User: A phenylalanine on a strand of 4a-hydroxytetrahydrobiopterin dehydratase from Chromatiaceae sits amid the site this antibody Fv covers.

The target: MERKLVFADYELLREFLQRAGDLSEETGIYPNLSFGRTYVNLTLFADEQSGELTAESERFALRIDNLVEPPEEPMP

The starting Fv: VH: QVQLVQSGAEVKKPGSSVKVSCKASGGSLSGVEHILSWVRQAPGQGLEWMGGIEPDLGIPNYAQKFQGRVTITADESTSTAYMELSSLRSEDTAVYYCARLSFSDENDVWGQGTTVTVSS VL: DIQMTQSPSSVSTSVGDRVTITCRASQDIDDDLAWYQQKPGKAPKLLIYDASSLASGVPSRFSGSGSGTDFTLTISTLQPEDFATYYCQQAYDSIFTFGGGTKVDIK

Predicted complex (target, then binder):
Amino acid sequence: MERKLVFADYELLREFLQRAGDLSEETGIYPNLSFGRTYVNLTLFADEQSGELTAESERFALRIDNLVEPPEEPMP
Amino acid sequence: QVQLVQSGAEVKKPGSSVKVSCKASGGSLSGVEHILSWVRQAPGQGLEWMGGIEPDLGIPNYAQKFQGRVTITADESTSTAYMELSSLRSEDTAVYYCARLSFSDENDVWGQGTTVTVSS
Amino acid sequence: DIQMTQSPSSVSTSVGDRVTITCRASQDIDDDLAWYQQKPGKAPKLLIYDASSLASGVPSRFSGSGSGTDFTLTISTLQPEDFATYYCQQAYDSIFTFGGGTKVDIK
């Protein structure tokens, strides 16, 4: 799974990277990240045996999406 | 004035691994909009970026060629970064530099280089 | 990863000549390009950042230009200390990549 995330400025990008790093430490899921001043490229690799993302990786991807969404509360 | 001081030369056998250290003195591993990078140069060849880490965030990234063989870590408490390259081959013989490289300014800092020789 | 194609791979030239080195990126990198000089046995030294900004202490005979995908380093009047290998490096993405290098030798 690959995503490109775009930010208004570098300060917002760094805040995202900090929160994504904290999330990785919490979950043990470590995406491949590259970034510039206003964008982040994020890659989650499929499980080698199944060829699909694990449930943990899918949940991680959803939580990443919540970090970049506008403050439109996606609460149930 | 930050200096990056690297560990000494290493001679390794094929199939083994090497771990090179890079210590910041007179300053920090971190800089504004910098990546602490590992760049190698085989004899007579060009510069090859292997990977890097943002030390404050603890986020490494790796060139596709080295994905799976290289591990980059940083220890802020000792101002030291590490690069470990596994499954060594003769073509991994090179000088390995650590460098604090910038996205946006002139404040890059290069270590002195560490020669790693892989031979039977 | 962003590929950087540098040309020429080498040039034989004389003191006083104008030297032009080009670098092409595989995608648009805005002006996020650096140029380095490296002499044998030494770490690279930054010359230009952001495509055209001269690093502190670098002589004004060095200049950089370009944006997007095509970039140029120019040495207007080559000096004896300028015989070295030059590399471009994109600073757009955190997976930094270097060009293949251009060796500038005495004729």

What holds them together?

Expert: Every structure and binding outcome here is computed, and none is measured. Numbering is sequential along each chain, not an antibody scheme. That phenylalanine, target F35, meets heavy-chain I35 and F103 and hydrogen-bonds through its backbone to light-chain S94. Heavy-chain E54 and D56 form salt bridges with target R14, and light-chain D32 with target R37. The best design so far, initially this one, is the template.

User: Is the variant with heavy-chain E33→W, I35→V and S104→D predicted to bind more strongly?

Expert: No, it appears comparable, so the template stays. Heavy-chain W33 reaches beyond target Y10 to F35, G36 and R37, and heavy-chain D104 pairs with target R37. The shorter valine nearly loses target F35, perhaps offsetting those gains.

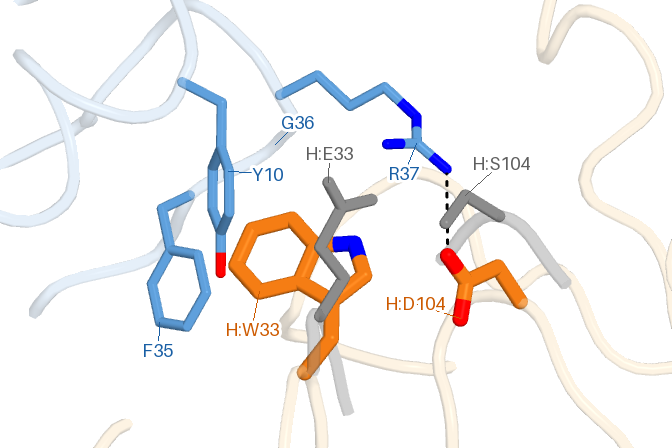
Heavy-chain E33→W and S104→D near target Y10, F35 and R37, with old side chains gray, new ones orange and target residues blue. Only one of the repeated predictions is pictured each time, with dashes for its possible hydrogen bonds; some don't hold up in repeat predictions, and the text doesn't count them.

User: My colleague thinks heavy-chain L57→I with light-chain D50→I binds more poorly. Is that so?

Expert: No, predicted binding is comparable, and neither edit is kept. In CDR-H2, I57 holds target L17 but loses Q18, and heavy-chain E54 loses its salt bridge. Light-chain position 50 hardly reaches the target either way.

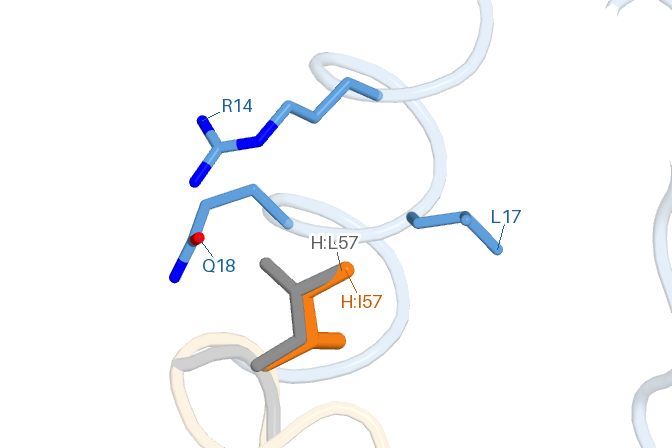
Heavy-chain L57→I beside target R14, L17 and Q18.

User: Do heavy-chain P60→L and F103→L with light-chain S94→T make a stronger binder?

Expert: Yes, stronger by prediction, and this becomes the template. Heavy-chain L103 still covers target F35, while light-chain T94 keeps serine's hydrogen bonds and adds a methyl group. Heavy-chain I59 replaces I35 against target F35, and heavy-chain N61 gains target S34. No edit earns the credit alone.

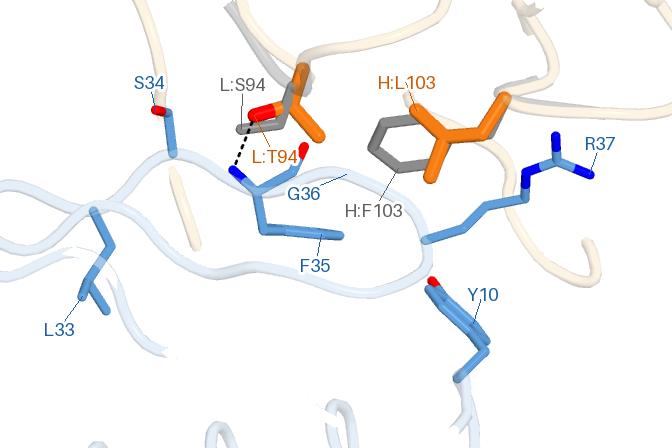
Light-chain S94→T and heavy-chain F103→L around target S34, F35 and R37.

User: Does heavy-chain E33→G with light-chain D93→L strengthen binding?

Expert: No, predicted binding weakens, and the template stays. In the template, heavy-chain E33 rests against target Y10, and light-chain D93 hydrogen-bonds to target S34, Y39 and N41. Neither new side chain can do the same, but the variant's pose is too uncertain to show which matters.

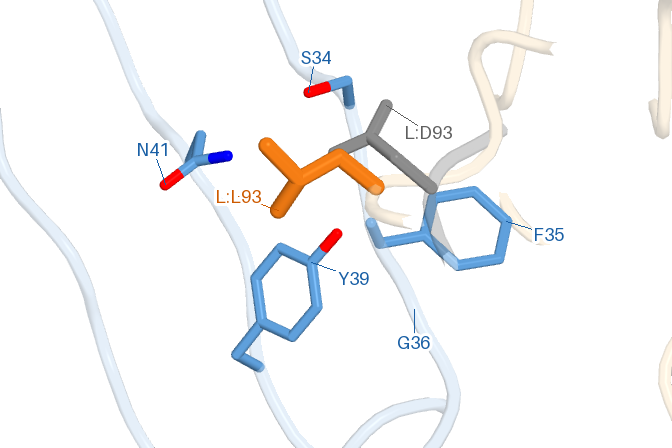
Light-chain D93→L, overlaid on the template's pose, near target S34, Y39 and N41.

User: Are heavy-chain E33→V and L103→Y with light-chain T94→Y bad news?

Expert: Yes, predicted binding suffers greatly, so they are dropped. No reliable pose emerges. Both tyrosines replace smaller residues against target F35, so crowding is plausible.

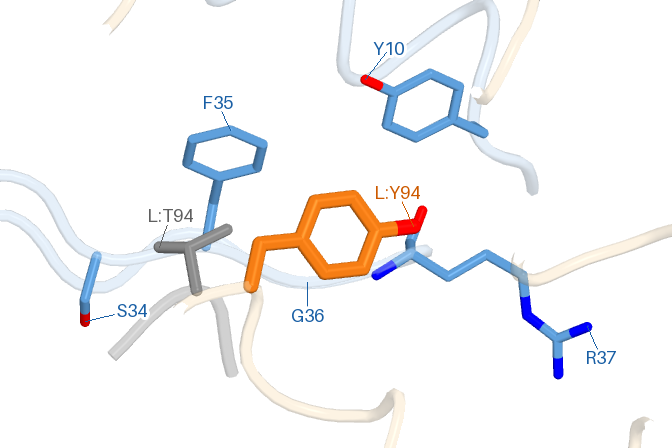
Light-chain T94→Y near target S34, F35 and G36.

User: Do heavy-chain L60→P and L103→F with light-chain D30→E raise, lower or preserve binding?

Expert: They lower it in the prediction and are not kept. Heavy-chain F103 meets target Y10 and R37 instead of F35, while heavy-chain P60 and light-chain E30 make no lasting contact. Two edits are reversions, suggesting that at least one of the leucines helps.

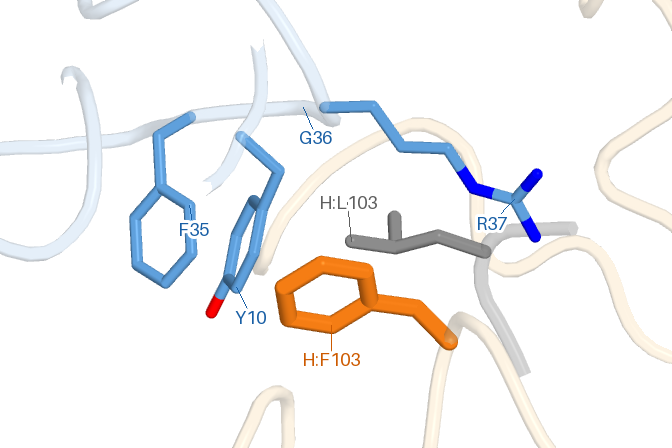
Heavy-chain L103→F among target Y10, F35 and R37.

User: Is heavy-chain L103→V with light-chain Y92→F and D93→K predicted to bind more strongly?

Expert: No, it appears far weaker, with no dependable pose, and the template stands. Valine has less reach toward target F35. In CDR-L3, lysine reverses the charge of a residue that hydrogen-bonds to target S34, Y39 and N41, and phenylalanine removes a hydroxyl beside Y39. Any of these could contribute.

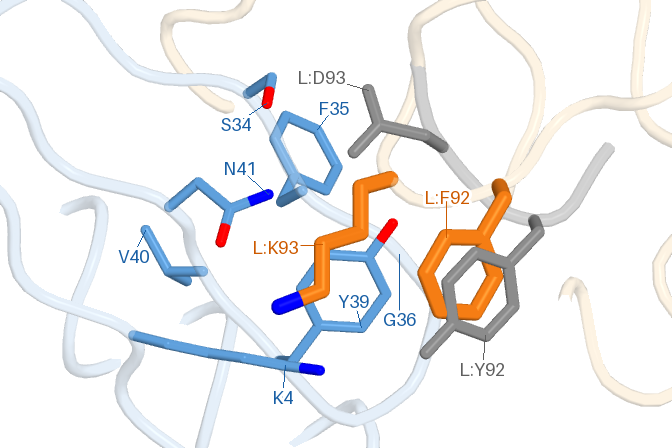
Light-chain D93→K and Y92→F, overlaid on the template's pose, near target S34, Y39 and N41.

User: My colleague expects light-chain D93→Y with I95→S to bind worse. Do you agree?

Expert: No, modelled binding is comparable, leaving the template unchanged. Light-chain Y93 trades hydrogen bonds for packing across target S34, F35, Y39 and N41. Light-chain S95 makes the opposite trade at target S34, so the two may compensate.

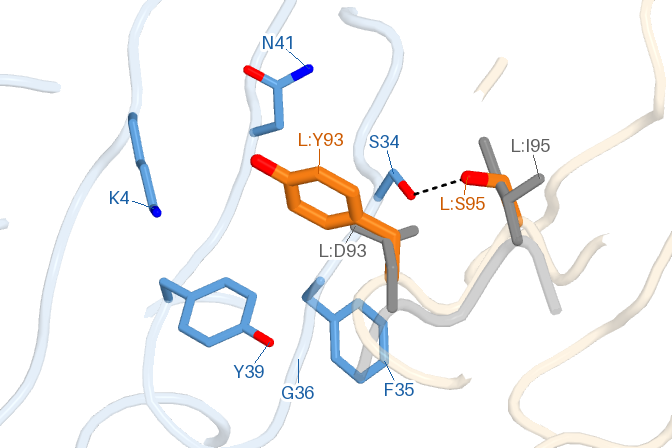
Light-chain D93→Y and I95→S along target S34, F35 and Y39.

User: Do heavy-chain I59→L and N61→P with light-chain D93→E give a stronger binder?

Expert: No, a much weaker one is predicted, and it is set aside. The pose is unresolved. Heavy-chain I59 normally fits against target L17, L33 and F35, and N61 hydrogen-bonds to the target's L33 backbone, which proline's side chain cannot do. Glutamate also moves the light-chain carboxylate farther out.

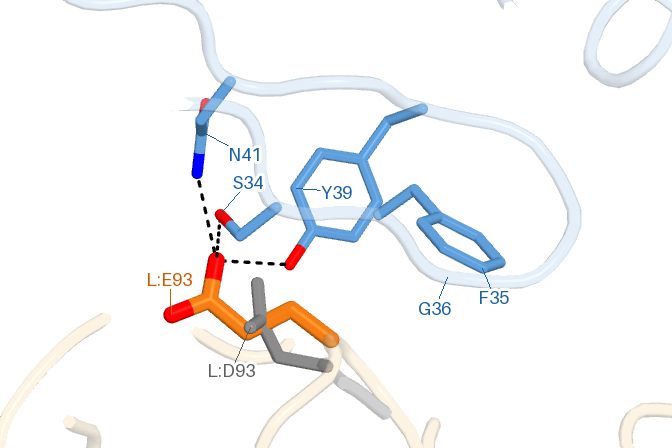
Light-chain D93→E near target S34, Y39 and N41.

User: Does heavy-chain E33→G with light-chain D93→V strengthen binding?

Expert: Yes, predicted binding strengthens, and both edits enter the template. Light-chain V93 sits against target S34 without aspartate's hydrogen bonds, heavy-chain G33 only grazes target Y10, and heavy-chain L103 gains target G36. The earlier glycine variant differs only in having leucine at light-chain 93, so valine suits this setting better, perhaps because its branched shape favors an extended backbone.

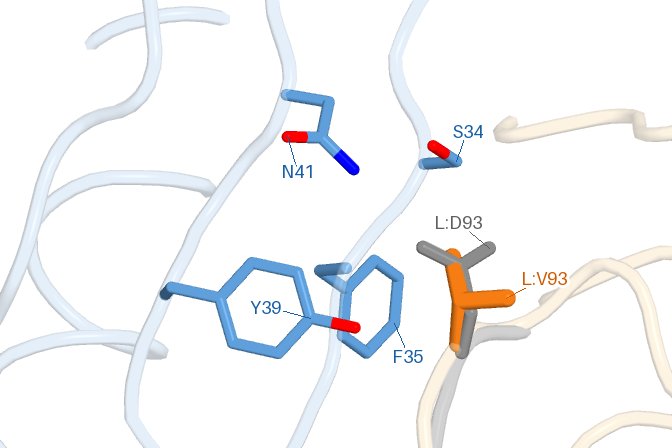
Light-chain D93→V beside target S34, F35 and Y39.

User: Is heavy-chain V32→P with light-chain V93→D and I95→D bad news?

Expert: No, the prediction is neutral, and the template stays. The aspartates hydrogen-bond to target Y39 and S34, and heavy-chain L60 pairs with the target's L33 backbone. Against that, heavy-chain P32 gives up target Y10, and heavy-chain I59 loses target L17 and F35.

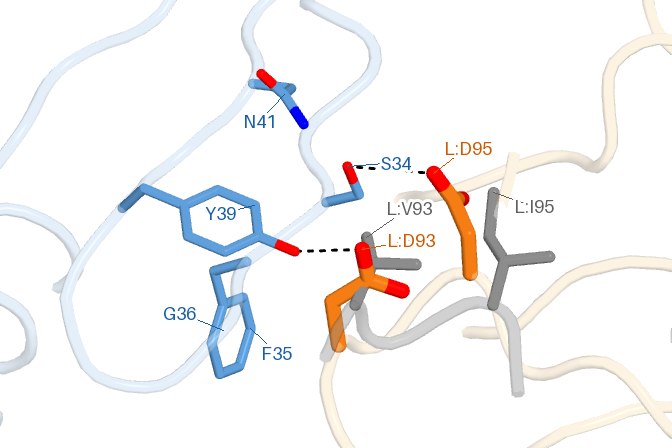
Light-chain V93→D and I95→D near target S34 and Y39.

User: Do heavy-chain N61→Y and L103→E with light-chain D32→S raise, lower or preserve binding?

Expert: They lower predicted binding sharply and are discarded. With no trustworthy pose, the reasons are inferences. Glutamate puts charge by target F35's nonpolar ring, serine cannot form the salt bridge to target R37, and tyrosine replaces the amide bonded to target L33.

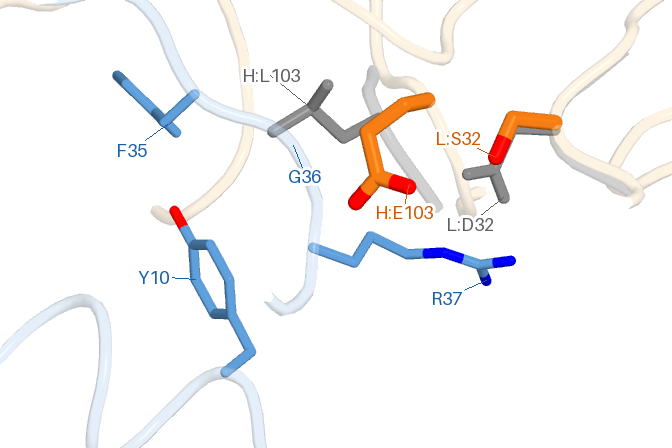
Heavy-chain L103→E and light-chain D32→S, overlaid on the template's pose, near target F35 and R37.

User: Is light-chain V93→A with T94→A predicted to bind more strongly?

Expert: No, it appears far weaker, and the template holds. No pose is convincing. Alanine offers less surface to target S34 and F35, and it removes the light-chain T94 hydroxyl that bonds to the target's F35 backbone.

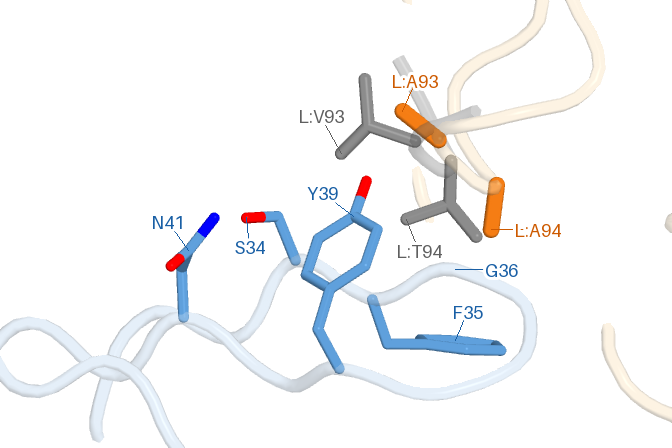
Light-chain T94→A and V93→A beside target S34 and F35.

User: My colleague suspects heavy-chain L103→I with S104→D binds more poorly. Is that true?

Expert: Yes, the prediction agrees by a wide margin, so neither is kept. The variant has no clear pose. Heavy-chain D104 appeared earlier in a comparable variant, which casts suspicion on isoleucine, whose earlier branching may fit target F35 and G36 poorly. The backgrounds differ, however.

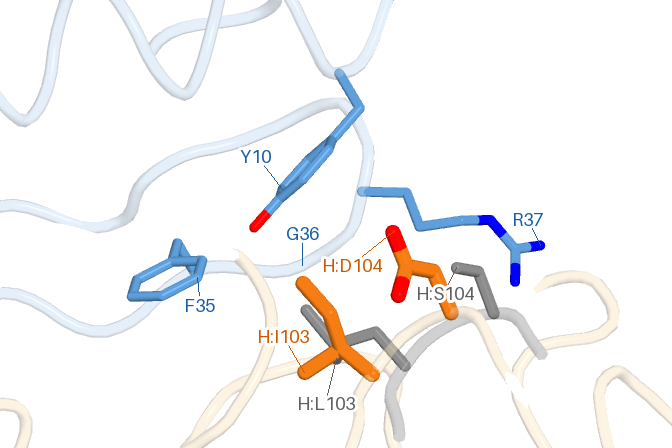
Heavy-chain L103→I and S104→D near target F35, G36 and R37.

User: Does heavy-chain D108→P with light-chain V93→D and I95→D make a stronger binder?

Expert: Yes, it is predicted stronger and becomes the template. Light-chain D93 hydrogen-bonds to target Y39, while D95 only brushes target S34. Heavy-chain L60 pairs with the target's L33 backbone, and heavy-chain N61 bonds to target N32. The same aspartates were neutral alongside heavy-chain V32→P, so keeping V32 or adding P108 makes the difference. P108 has no lasting target contact, though it might shape CDR-H3.

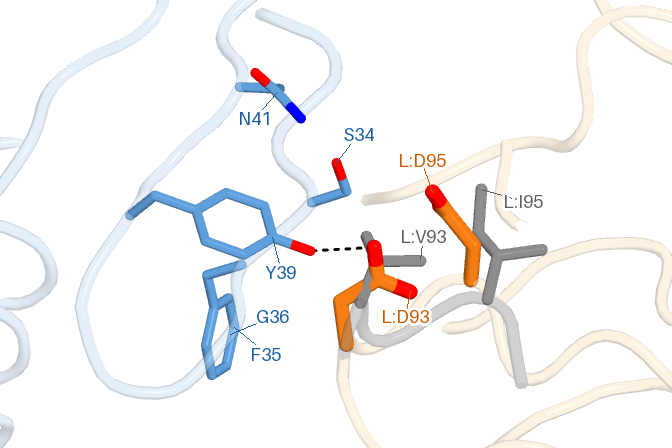
Light-chain V93→D and I95→D alongside target S34, F35 and Y39.

User: Do light-chain D32→E, Y92→L and T94→E strengthen binding?

Expert: No, computed binding gets much weaker, and the template stays. Light-chain E32 gains a salt bridge to target R37, and E94 still bonds to target F35. But light-chain L92 abandons target Y39, the pose shifts, and the heavy-chain bonds to target R14 and the L33 backbone disappear.

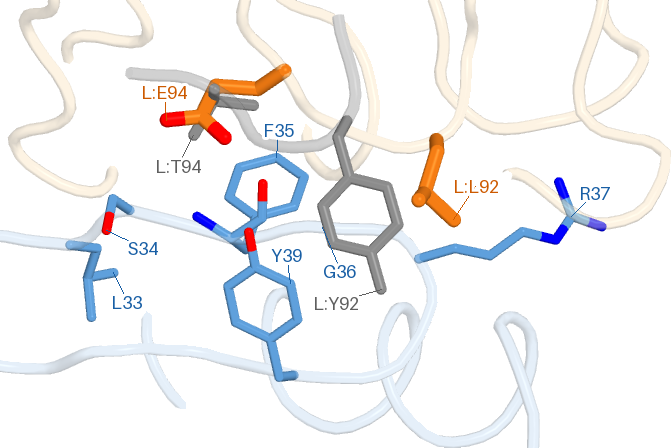
Light-chain T94→E and Y92→L near target F35, R37 and Y39.

User: Is heavy-chain S104→R with light-chain T94→W bad news?

Expert: Yes, predicted binding suffers heavily, so both are dropped. Tryptophan keeps the backbone pairing with target F35 but loses threonine's additional hydrogen bond. Arginine lies against target Y10 instead of near R37. CDR-H2 loses bonds to target R14, N32 and L33, suggesting that the bulk disturbs the fit.

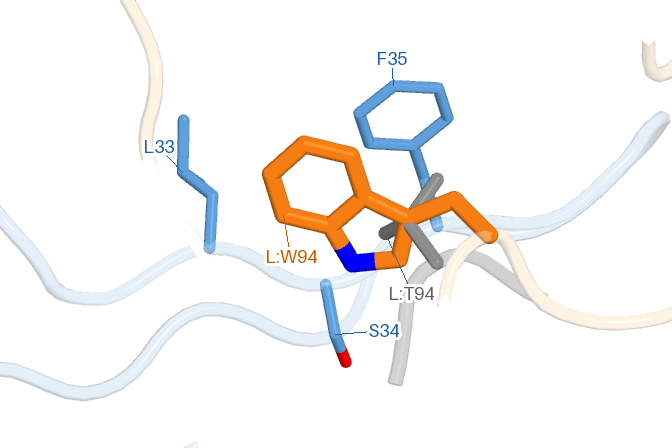
Light-chain T94→W beside target L33, S34 and F35.

User: Does heavy-chain L60→I with light-chain D32→G raise, lower or preserve binding?

Expert: It lowers predicted binding greatly, and the template stays. Heavy-chain I60 loses the backbone pairing with target L33, and CDR-H2 also loses links to target R14, Q18 and N32. Light-chain position 32 only skims target R37 before and after. The contacts don't explain why such modest edits disturb so much.

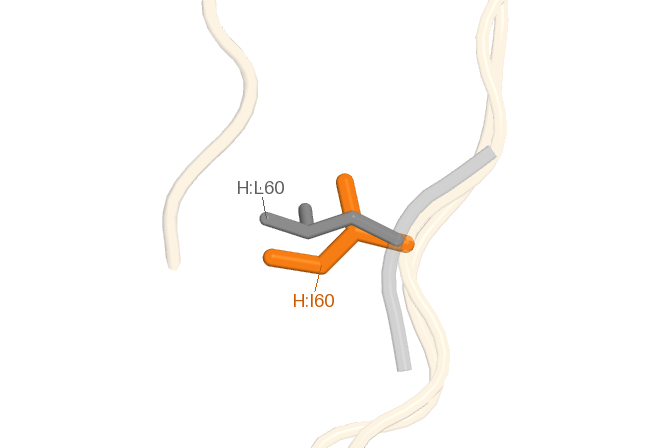
Heavy-chain L60→I, with the template overlaid on the new pose and no target residue close enough to draw.

User: Which design is best overall?

Expert: The current template, with heavy-chain E33→G, P60→L, F103→L and D108→P plus light-chain S94→T and I95→D. It is predicted to bind far better than the start, with moderate confidence in the interface.

Its sequence: VH: QVQLVQSGAEVKKPGSSVKVSCKASGGSLSGVGHILSWVRQAPGQGLEWMGGIEPDLGILNYAQKFQGRVTITADESTSTAYMELSSLRSEDTAVYYCARLSLSDENPVWGQGTTVTVSS VL: DIQMTQSPSSVSTSVGDRVTITCRASQDIDDDLAWYQQKPGKAPKLLIYDASSLASGVPSRFSGSGSGTDFTLTISTLQPEDFATYYCQQAYDTDFTFGGGTKVDIK

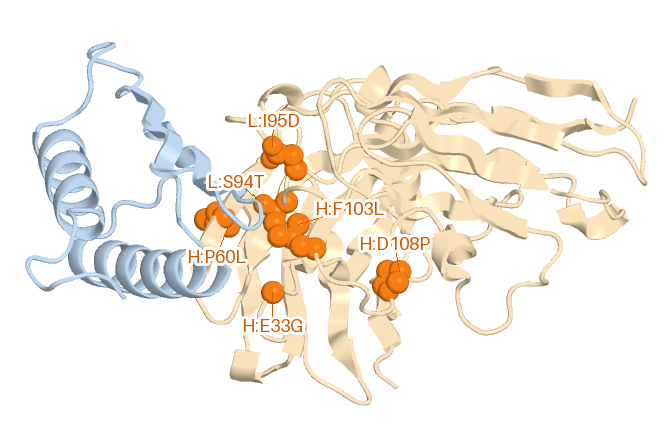
The final complex, with the target pale blue, the binder pale orange and side chains that differ from the start as orange spheres.

User: What does this target want from a binder?

Expert: The predictions favor backbone pairing along the target strand around L33 and F35, with nonpolar cover for the F35 ring. Light-chain 94 suits a small hydroxyl side chain, with threonine in the best design, and heavy-chain 103 suits leucine. In CDR-H2, they favor L60 pairing with target L33, polar N61 beside target N32, and aliphatic residues at 57 and 59 against target L17 and L33. Heavy-chain E54 supplies an acid for target R14, and light-chain Y92 an aromatic ring for target Y39.

Light-chain 93 depends on context: aspartate, valine and tyrosine can each serve, while variants with leucine, lysine, glutamate or alanine fare worse. The predictions also disfavor variants with bulky, charged or alanine replacements at light-chain 94, or with valine, isoleucine, tyrosine or glutamate at heavy-chain 103, though each comes with other edits. An added salt bridge to target R37 does not by itself assure better predicted binding.